The target is prefoldin subunit 2 from Neoptera, part of a chaperone that delivers unfolded proteins to the chaperonin.

Target sequence: MSTSTKTKTTSAQEQIIGKFQTLREEQRQIAAKLAESDIEENELKIVIDALKKVDGGRKCYRLIGGVLCEKTVKDVLPVLLEKKEDLVKTQTKNKDELVKKGVELNEFKEKHNIRVHNQEDSLPPPPTAEPSGLPSSTGVLN

The site combines two strands, spanning K59 to E70, with neighbouring helices that carry acidic E36 and E40, hydrophobic L44, V47, L51, V76 and L80, and basic K83. The binder is a 66-residue miniprotein whose first strand pairs with the target backbone at Y61 and L63.

Starting binder: SFLDIVYVPPDDDDADDEETERVLREVLRIVERGKRRGESARRVRRRIRRLMRRRGMRMILLVPSQ

The predicted pose of the binder on its target:
């Protein structure tokens, strides 16, 4: 036990560290949403590109809410394009939130002189064009 | 409600109708099991993708409902 006497500053210090850990968890949750939506957009792009090359009358099936419907590519393609637009809007919003959370974390860290030993490289930088969720460069975890 | 799934058979083959029904029944079973277990839509989508890989890779688009 290298430090057996922690002083009475623990209550205020614990609240500050607790708040910091909460902010970091929120940052991780936003990053996870972004990574998931990246995967969904890539899958959607692949299918949309494939369906654009197929006859519009070609049969396909849609399962929504447990109801199976026979559709055609012409019927489905506009729906997929709209979903892709919605995903892109959500990604833009999440990227913006991630940047704001990063700024908030850095300001909180500076204000309270918090040191994050050997973990500074885990914080996202200020906004740059980062392709998060690079499936070819990150192995598969499932 | 929970998932929006689009299945595009690879070709308009005659054998595809029975295979299509089998695939879609299995997909529905996975969805219903996931709902019963309280699983996330992401986890259910992953199971459906695994099914597709085992059966020779059909075009399935798993569109989130929300």
């Amino acid at each position: 036990m290298s430090t057996s006497t922690k002083t009475k500053t623990t209550s205020a210090q614990e609240q500050i560290i607790g708040k910091f850990q909460t902010l970091r968890e929120e940052q991780r949750q936003i990053a996870a949403k972004l990574a998931e939506s990246d995967i969904e957009e890539n899958e959607l792009k692949i299918v949309i590109d494939a369906l654009k090359k197929v006859d519009g009358g070609r049969k396909c099936y849609r399962l929504i809410g447990g109801v199976l419907c026979e559709k055609t590519v012409k019927d489905v393609l506009p729906v997929l394009l709209e979903k892709k637009e919605d995903l892109v809007k959500t990604q833009t919003k999440n990227k913006d939130e991630l940047v704001k959370k990063g700024v908030e974390l850095n300001e909180f860290k500076e204000k309270h002189n918090i040191r994050v030993h050997n973990q500074e490289d885990s914080l996202p930088p200020p906004p740059t064009a980062e392709p998060s969720g690079l499936p070819s460069s990150t192995g598969v975890l499932n | 409600s929970f998932l929006d799934i689009v299945y595009v058979p690879p070709d308009d083959d005659d054998a595809d109708d029975e295979e299509t029904e089998r695939v879609l029944r299995e997909v529905l079973r996975i969805v219903e099991r996931g709902k019963r277990r309280g699983e996330s839509a992401r986890r259910v989508r992953r199971r459906i993708r695994r099914l597709m890989r085992r059966r020779g890779m059909r075009m399935i688009l798993l569109v989130p409902s929300q």

Every structure and every effect on binding described here comes from a computational prediction, and none is measured. Each variant is made from, and compared with, the parent sequence, meaning the best design so far.

Binder R49, in the second helix, forms a salt bridge with target E43. Would R49G be likely to compromise the binder's hold on the target?

Result: Yes, the predicted hold loosens, and the change is dropped. The binder has no reliable placement, so contacts cannot explain the loss, but flexible glycine may destabilize the helix.

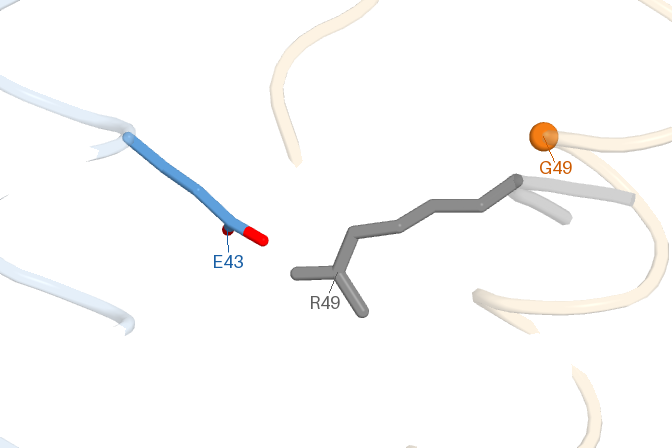
R49G beside target E43, with the old side chain gray, the new one orange and target residues blue. These views use one predicted model apiece and draw its polar contacts as dashes; the description keeps to bonds found in a majority of the models.

Binder D4, in the first strand, pairs with target R62, while L28, in the first helix, rests on target L63 and G66. Does D4Q/L28I damage binding?

Result: It does; predicted binding suffers, and the parent sequence stays. Q4 hydrogen-bonds to target R62 and touches I64, while I28 keeps only target L63. Binder V6 loses its contact with target R62, and binder P10 its hydrogen bond to target R58. Either the lost charge or the altered packing could be responsible.

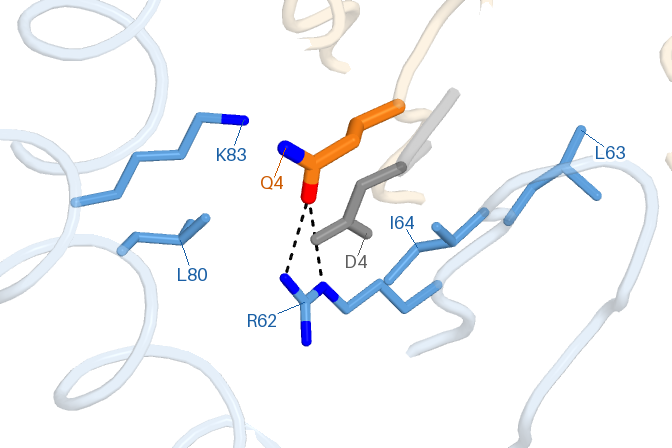
D4Q with target R62, L63, I64, L80 and K83.

Binder V8, in the first strand, lies against target C60, and R42, in the second helix, bridges to target E36. Does the V8Y/R42D variant enhance binding?

Result: No, it reduces predicted binding and is set aside. No dependable complex emerges. Tyrosine may be too bulky, and aspartate may repel target E36, but the two effects cannot be separated.

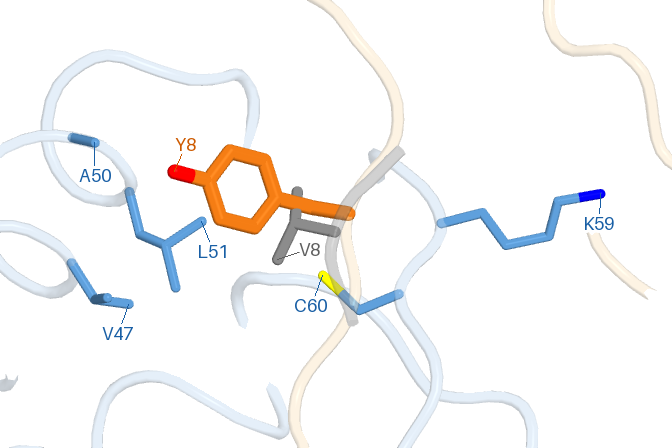
V8Y with target V47, A50, L51, K59 and C60.

Binder R45, in the second helix, only grazes target E40. What is your best estimate: does R45K strengthen, weaken or preserve binding?

Result: It strengthens binding, by this estimate, and R45K enters the parent sequence. K45 forms a salt bridge with target E40, suggesting that lysine suits this spacing better. Binder D4 gains contact with target I64, and binder E21 with target Y61, although E21 also nears the like-charged target E70 and binder V6 loses target R62.

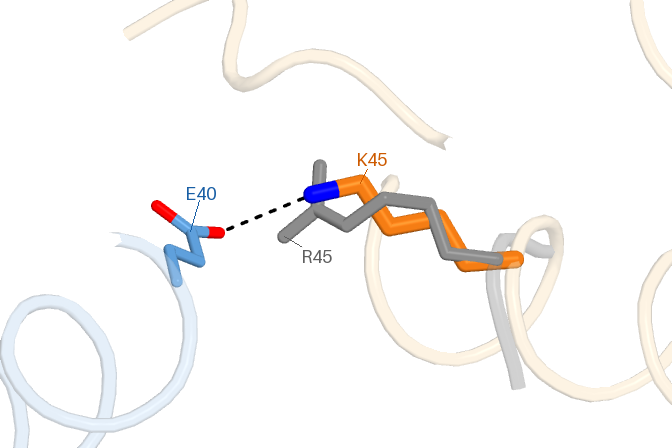
R45K beside target E40.

Binder V8 now nestles against target L51 and C60. Would V8T be likely to compromise the hold?

Result: Yes, the predicted hold weakens greatly, so valine stays. T8 hydrogen-bonds to the backbone of target K59 but gives up the packing. The recent contacts of binder D4 and E21 vanish, though K45 adds a bridge to target E43. Threonine is about the size of valine, so its hydroxyl is probably what this hydrophobic spot tolerates poorly.

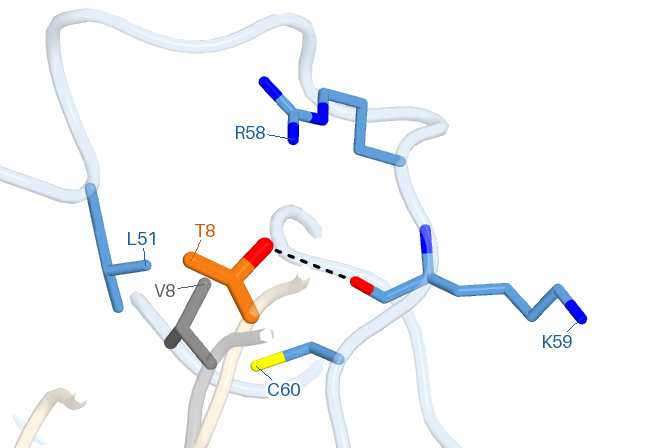
V8T with target L51, R58, K59 and C60.

Binder I5, in the first strand, meets target L63 through both a backbone hydrogen bond and packing. Does I5Y damage binding?

Result: It does; predicted binding suffers badly, and the change is rejected. With no trustworthy pose to inspect, one can only infer that the large ring disrupts a strand pairing that β-branched isoleucine supports.

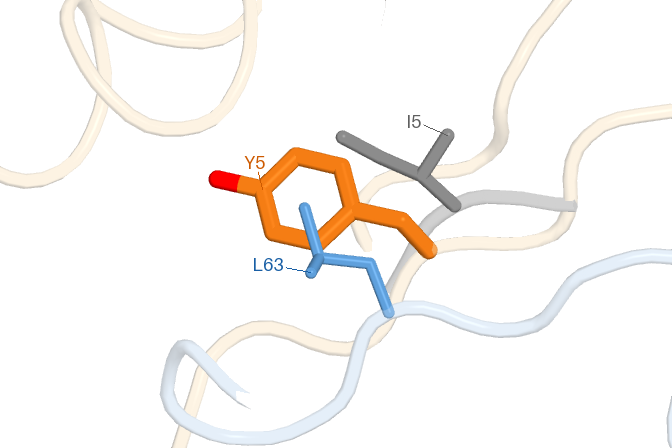
I5Y beside target L63.

Binder V63, in the second strand, now just brushes target K83. Does the V63I variant enhance binding?

Result: No, predicted binding is essentially unaltered, and valine remains. I63 only skims target E40 and K83, so the extra methyl group probably buries little surface.

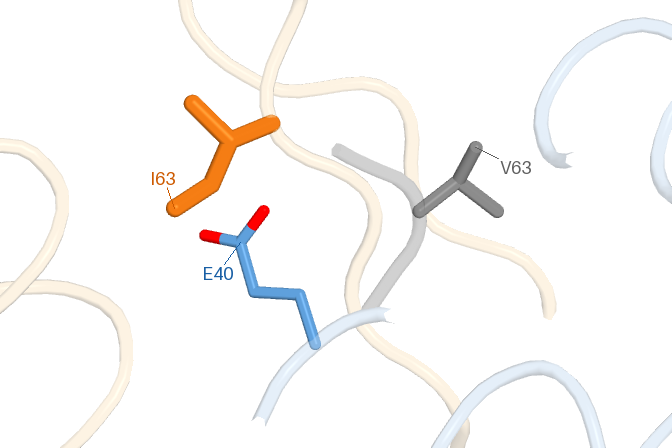
V63I near target E40, with the old binder laid onto the new pose.

Binder D4 bridges to target R62 and touches I64, while D11, in a loop, lies against target R58 and pairs with its charge. Would you expect D4E/D11E to strengthen, weaken or preserve binding?

Result: It preserves binding, by this estimate, and neither change is kept. Both glutamates retain the old contacts, and E4 adds a bridge to target K83. Charge seems to matter more than length here.

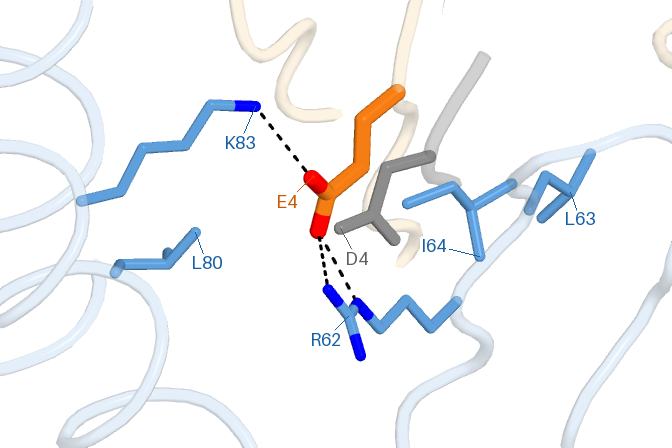
D4E with target R62, L63, I64, L80 and K83.

Binder L24, in the first helix, sits on target Y61, L63 and L68. Would L24A be likely to compromise the hold?

Result: Yes, the modelled hold is far weaker, and leucine stays. A24 reaches only target L68, while binder D4 loses target I64 and binder L28 loses target V67. Alanine probably leaves a gap in the hydrophobic cluster that seats the helix on the target's strands.

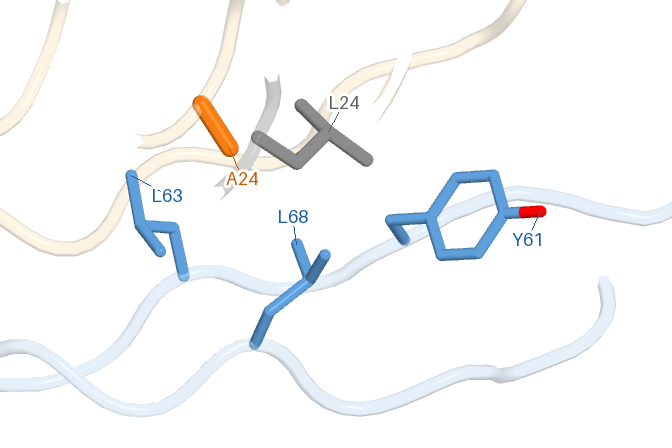
L24A with target Y61, L63 and L68.

Binder L28 now covers target L63, G66, V67 and L68. Does L28I on its own damage binding?

Result: It does; computed binding declines, and the change is discarded. I28 keeps only target L63 and G66. Binder E21 also leaves target Y61, and K45 loses its bridge to target E40. Branching nearer the backbone probably makes isoleucine a poorer fit to this surface.

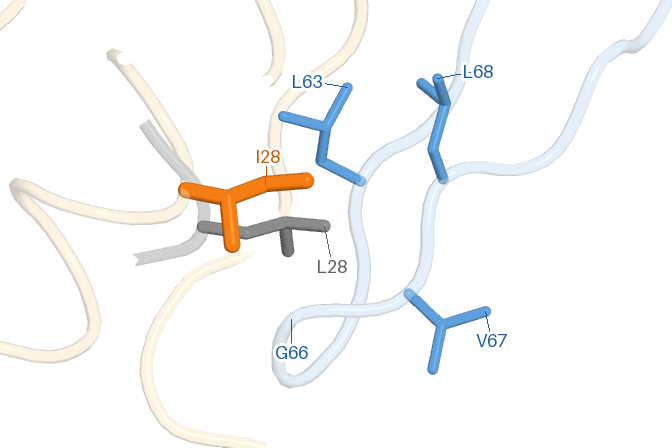
L28I with target L63, G66, V67 and L68.

Binder V6, in the first strand, contacts target V76. Does the V6I variant enhance binding?

Result: Yes, it enhances predicted binding, and V6I joins the parent sequence. I6 reaches target R62, V76, V79 and L80, although binder R49 loses its bridge to target E43. The added carbon probably fills space between the target's strand and helix while keeping the β-branching that strands favor.

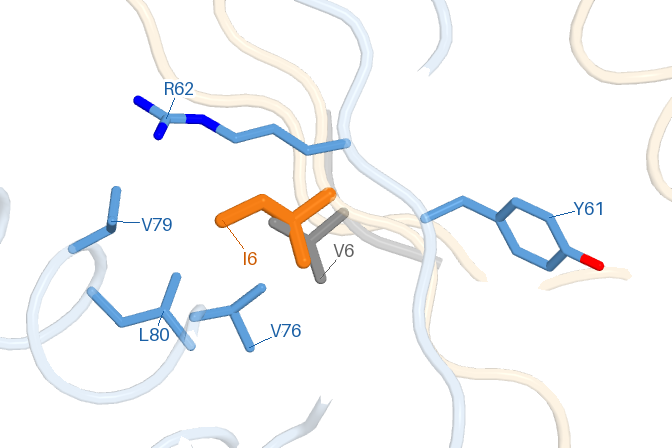
V6I with target Y61, R62, V76, V79 and L80.

Binder R49 now has only a glancing contact with target E43. By your estimate, does R49L strengthen, weaken or preserve binding?

Result: It preserves predicted binding, and the parent sequence stands. L49 makes no lasting contact. Binder K45 gains target E43 and binder L62 gains target L44, while I6 loses target V79. Leucine favors helices, which supports the idea that glycine's cost here comes from the backbone.

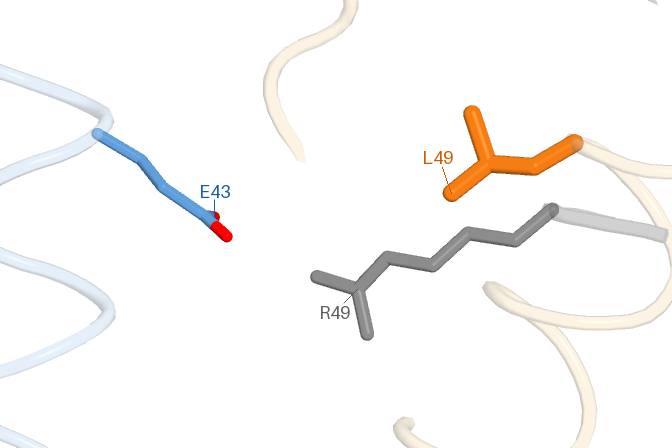
R49L beside target E43.

With I6 next door, binder I5 still packs against target L63 and bonds to its backbone. Would I5Y be likely to compromise the hold in this setting?

Result: Yes, the predicted hold again weakens sharply, and isoleucine stays. The binder finds no convincing position, so the new neighbour apparently makes no room for tyrosine.

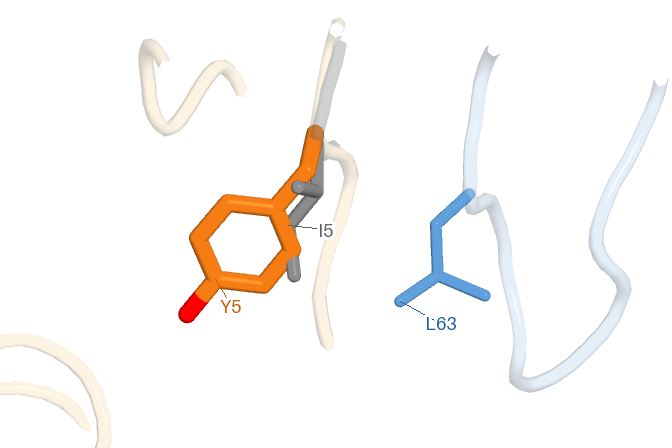
I5Y next to target L63.

Binder D17, in the first helix, forms a salt bridge with target K59. Does D17T damage binding?

Result: It doesn't; predicted binding is stable, though the change is not adopted. T17 merely grazes target K59 and Y61. Binder P9 gains target C60, R49 regains target E43, and I6 loses target V79. The bridge may be worth little, or these shifts may offset its loss.

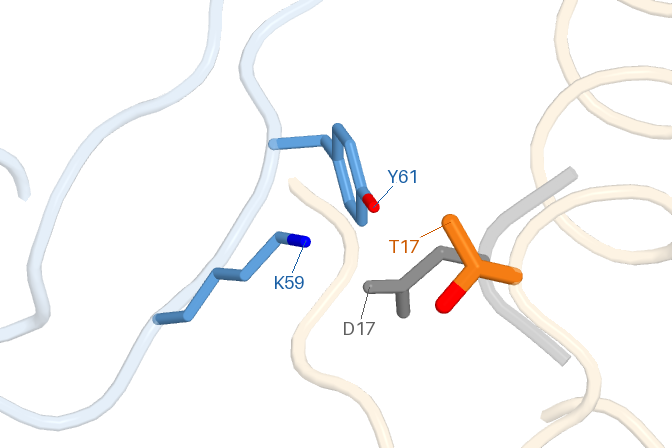
D17T with target K59 and Y61.

Binder E32, in the first helix, scarcely reaches target G66. Does the E32G variant enhance binding?

Result: No, it reduces modelled binding, and glutamate stays. G32 has no stable contact, and binder D17, E21 and L24 lose their respective contacts with target K59, Y61 and L63. All three lie along the same helix, which suggests that glycine loosens or shifts it.

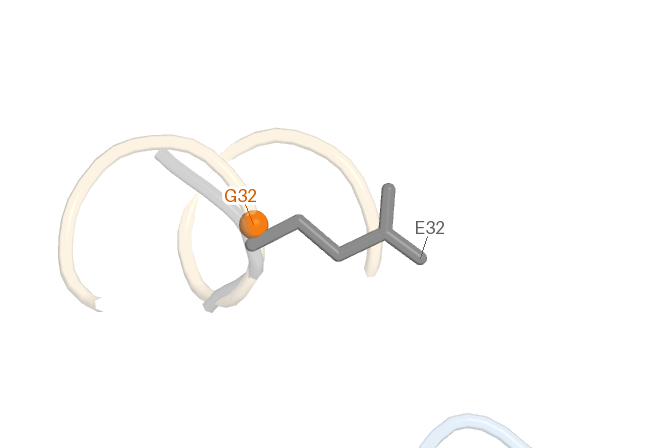
E32G, with the old binder laid onto the new pose and no target residue close enough to draw.

Binder T20, in the first helix, leans on target Y61, and P64, in the second strand, lightly touches target K83. Would you expect T20V/P64E to strengthen, weaken or preserve binding?

Result: It preserves binding, by this estimate, and neither change carries forward. Both new residues make much the same contacts as the old, which may explain the tie. Elsewhere binder R49 regains target E43, and I6 loses target V79.

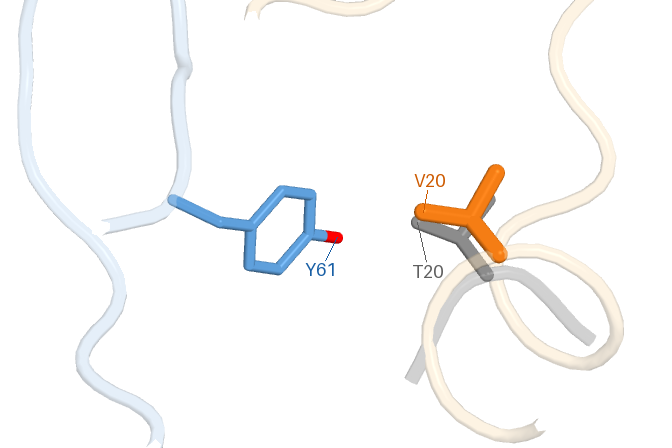
T20V beside target Y61.

Binder D4 pairs with target R62 and rests against I64. Would D4R be likely to compromise the hold?

Result: Yes, the predicted hold is much weaker, and aspartate stays. No reliable arrangement is found. Repulsion from target R62 and K83 is a plausible cause, consistent with glutamate being tolerated here.

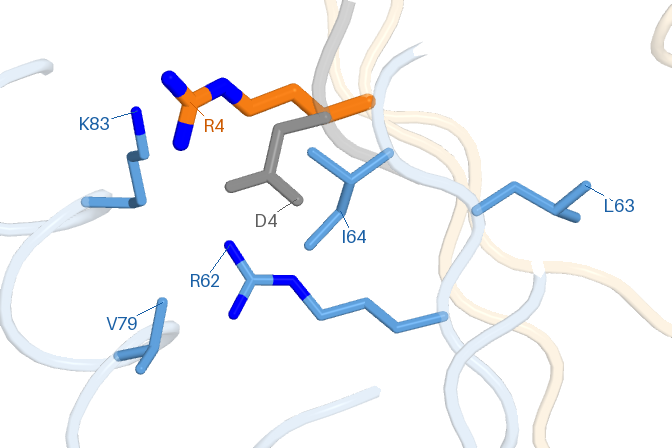
D4R with target R62, L63, I64, V79 and K83.

Binder S1, at the start of the chain, skims target I64 and G65. Does S1N damage binding?

Result: It doesn't; computed binding holds steady, and the parent sequence is unchanged. N1 settles against target I64, but a contact made by a presumably mobile terminus may add little.

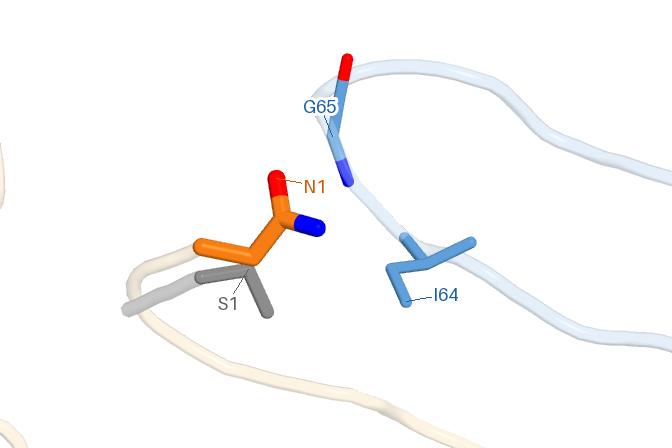
S1N with target I64 and G65.

Binder M59, in a loop, has no persistent contact with the target, and P64 only brushes target K83. Does the M59G/P64F variant enhance binding?

Result: Yes, it enhances predicted binding, and both changes are kept. G59 still makes no regular contact, whereas F64 packs against target L44, L80 and K83. Binder D4 gains a bridge to target K83 and P9 gains target C60, while I6 loses target V79. The ring plausibly covers a hydrophobic patch between the target's helices, but glycine may also help the strand settle, so neither change can take sole credit.

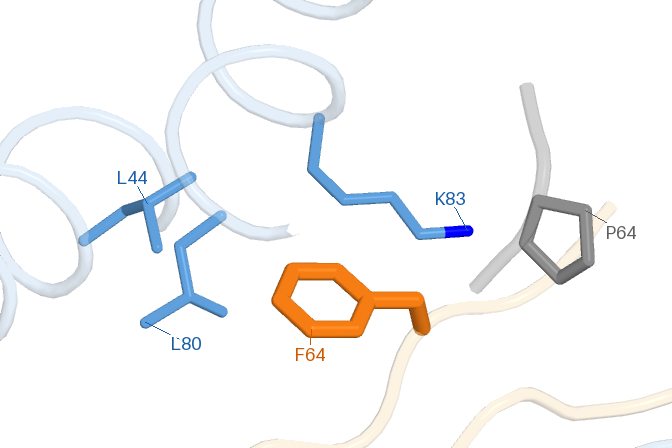
P64F with target L44, L80 and K83, with the old binder laid onto the new pose.

The best design overall is R45K/V6I/M59G/P64F. It is predicted to bind far better than the starting sequence, and its interface is modelled with confidence.

Final binder: SFLDIIYVPPDDDDADDEETERVLREVLRIVERGKRRGESARRVKRRIRRLMRRRGMRGILLVFSQ

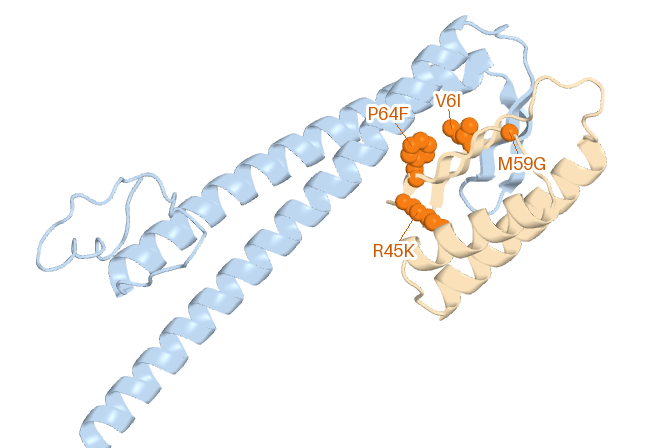
The whole final complex, with the target pale blue, the binder pale orange and the side chains that differ from the start as orange spheres.

The predictions favor a binder whose first strand pairs, through positions 5 and 7, with the backbone of target L63 and Y61. That strand does best with an acid at 4, facing target R62 and K83, and β-branched hydrophobic residues after it: isoleucine at 5 and 6 and valine at 8. In the first helix, leucines at 24 and 28 cover the patch around target L63 and L68. The second helix offers positive charges, R42 and K45, to target E36 and E40. On the second strand, I60, L62 and F64 cover target L44, V47 and L80, with the phenylalanine tested only alongside glycine at 59.

The predictions disfavor a positive charge at binder position 4, tyrosine at 5, a polar side chain at 8, a small one at 24, isoleucine at 28, and glycine at helical positions 32 and 49. Conservative changes at 1, 11, 20 and 63, and threonine at 17, appear to be tolerated without any expected gain.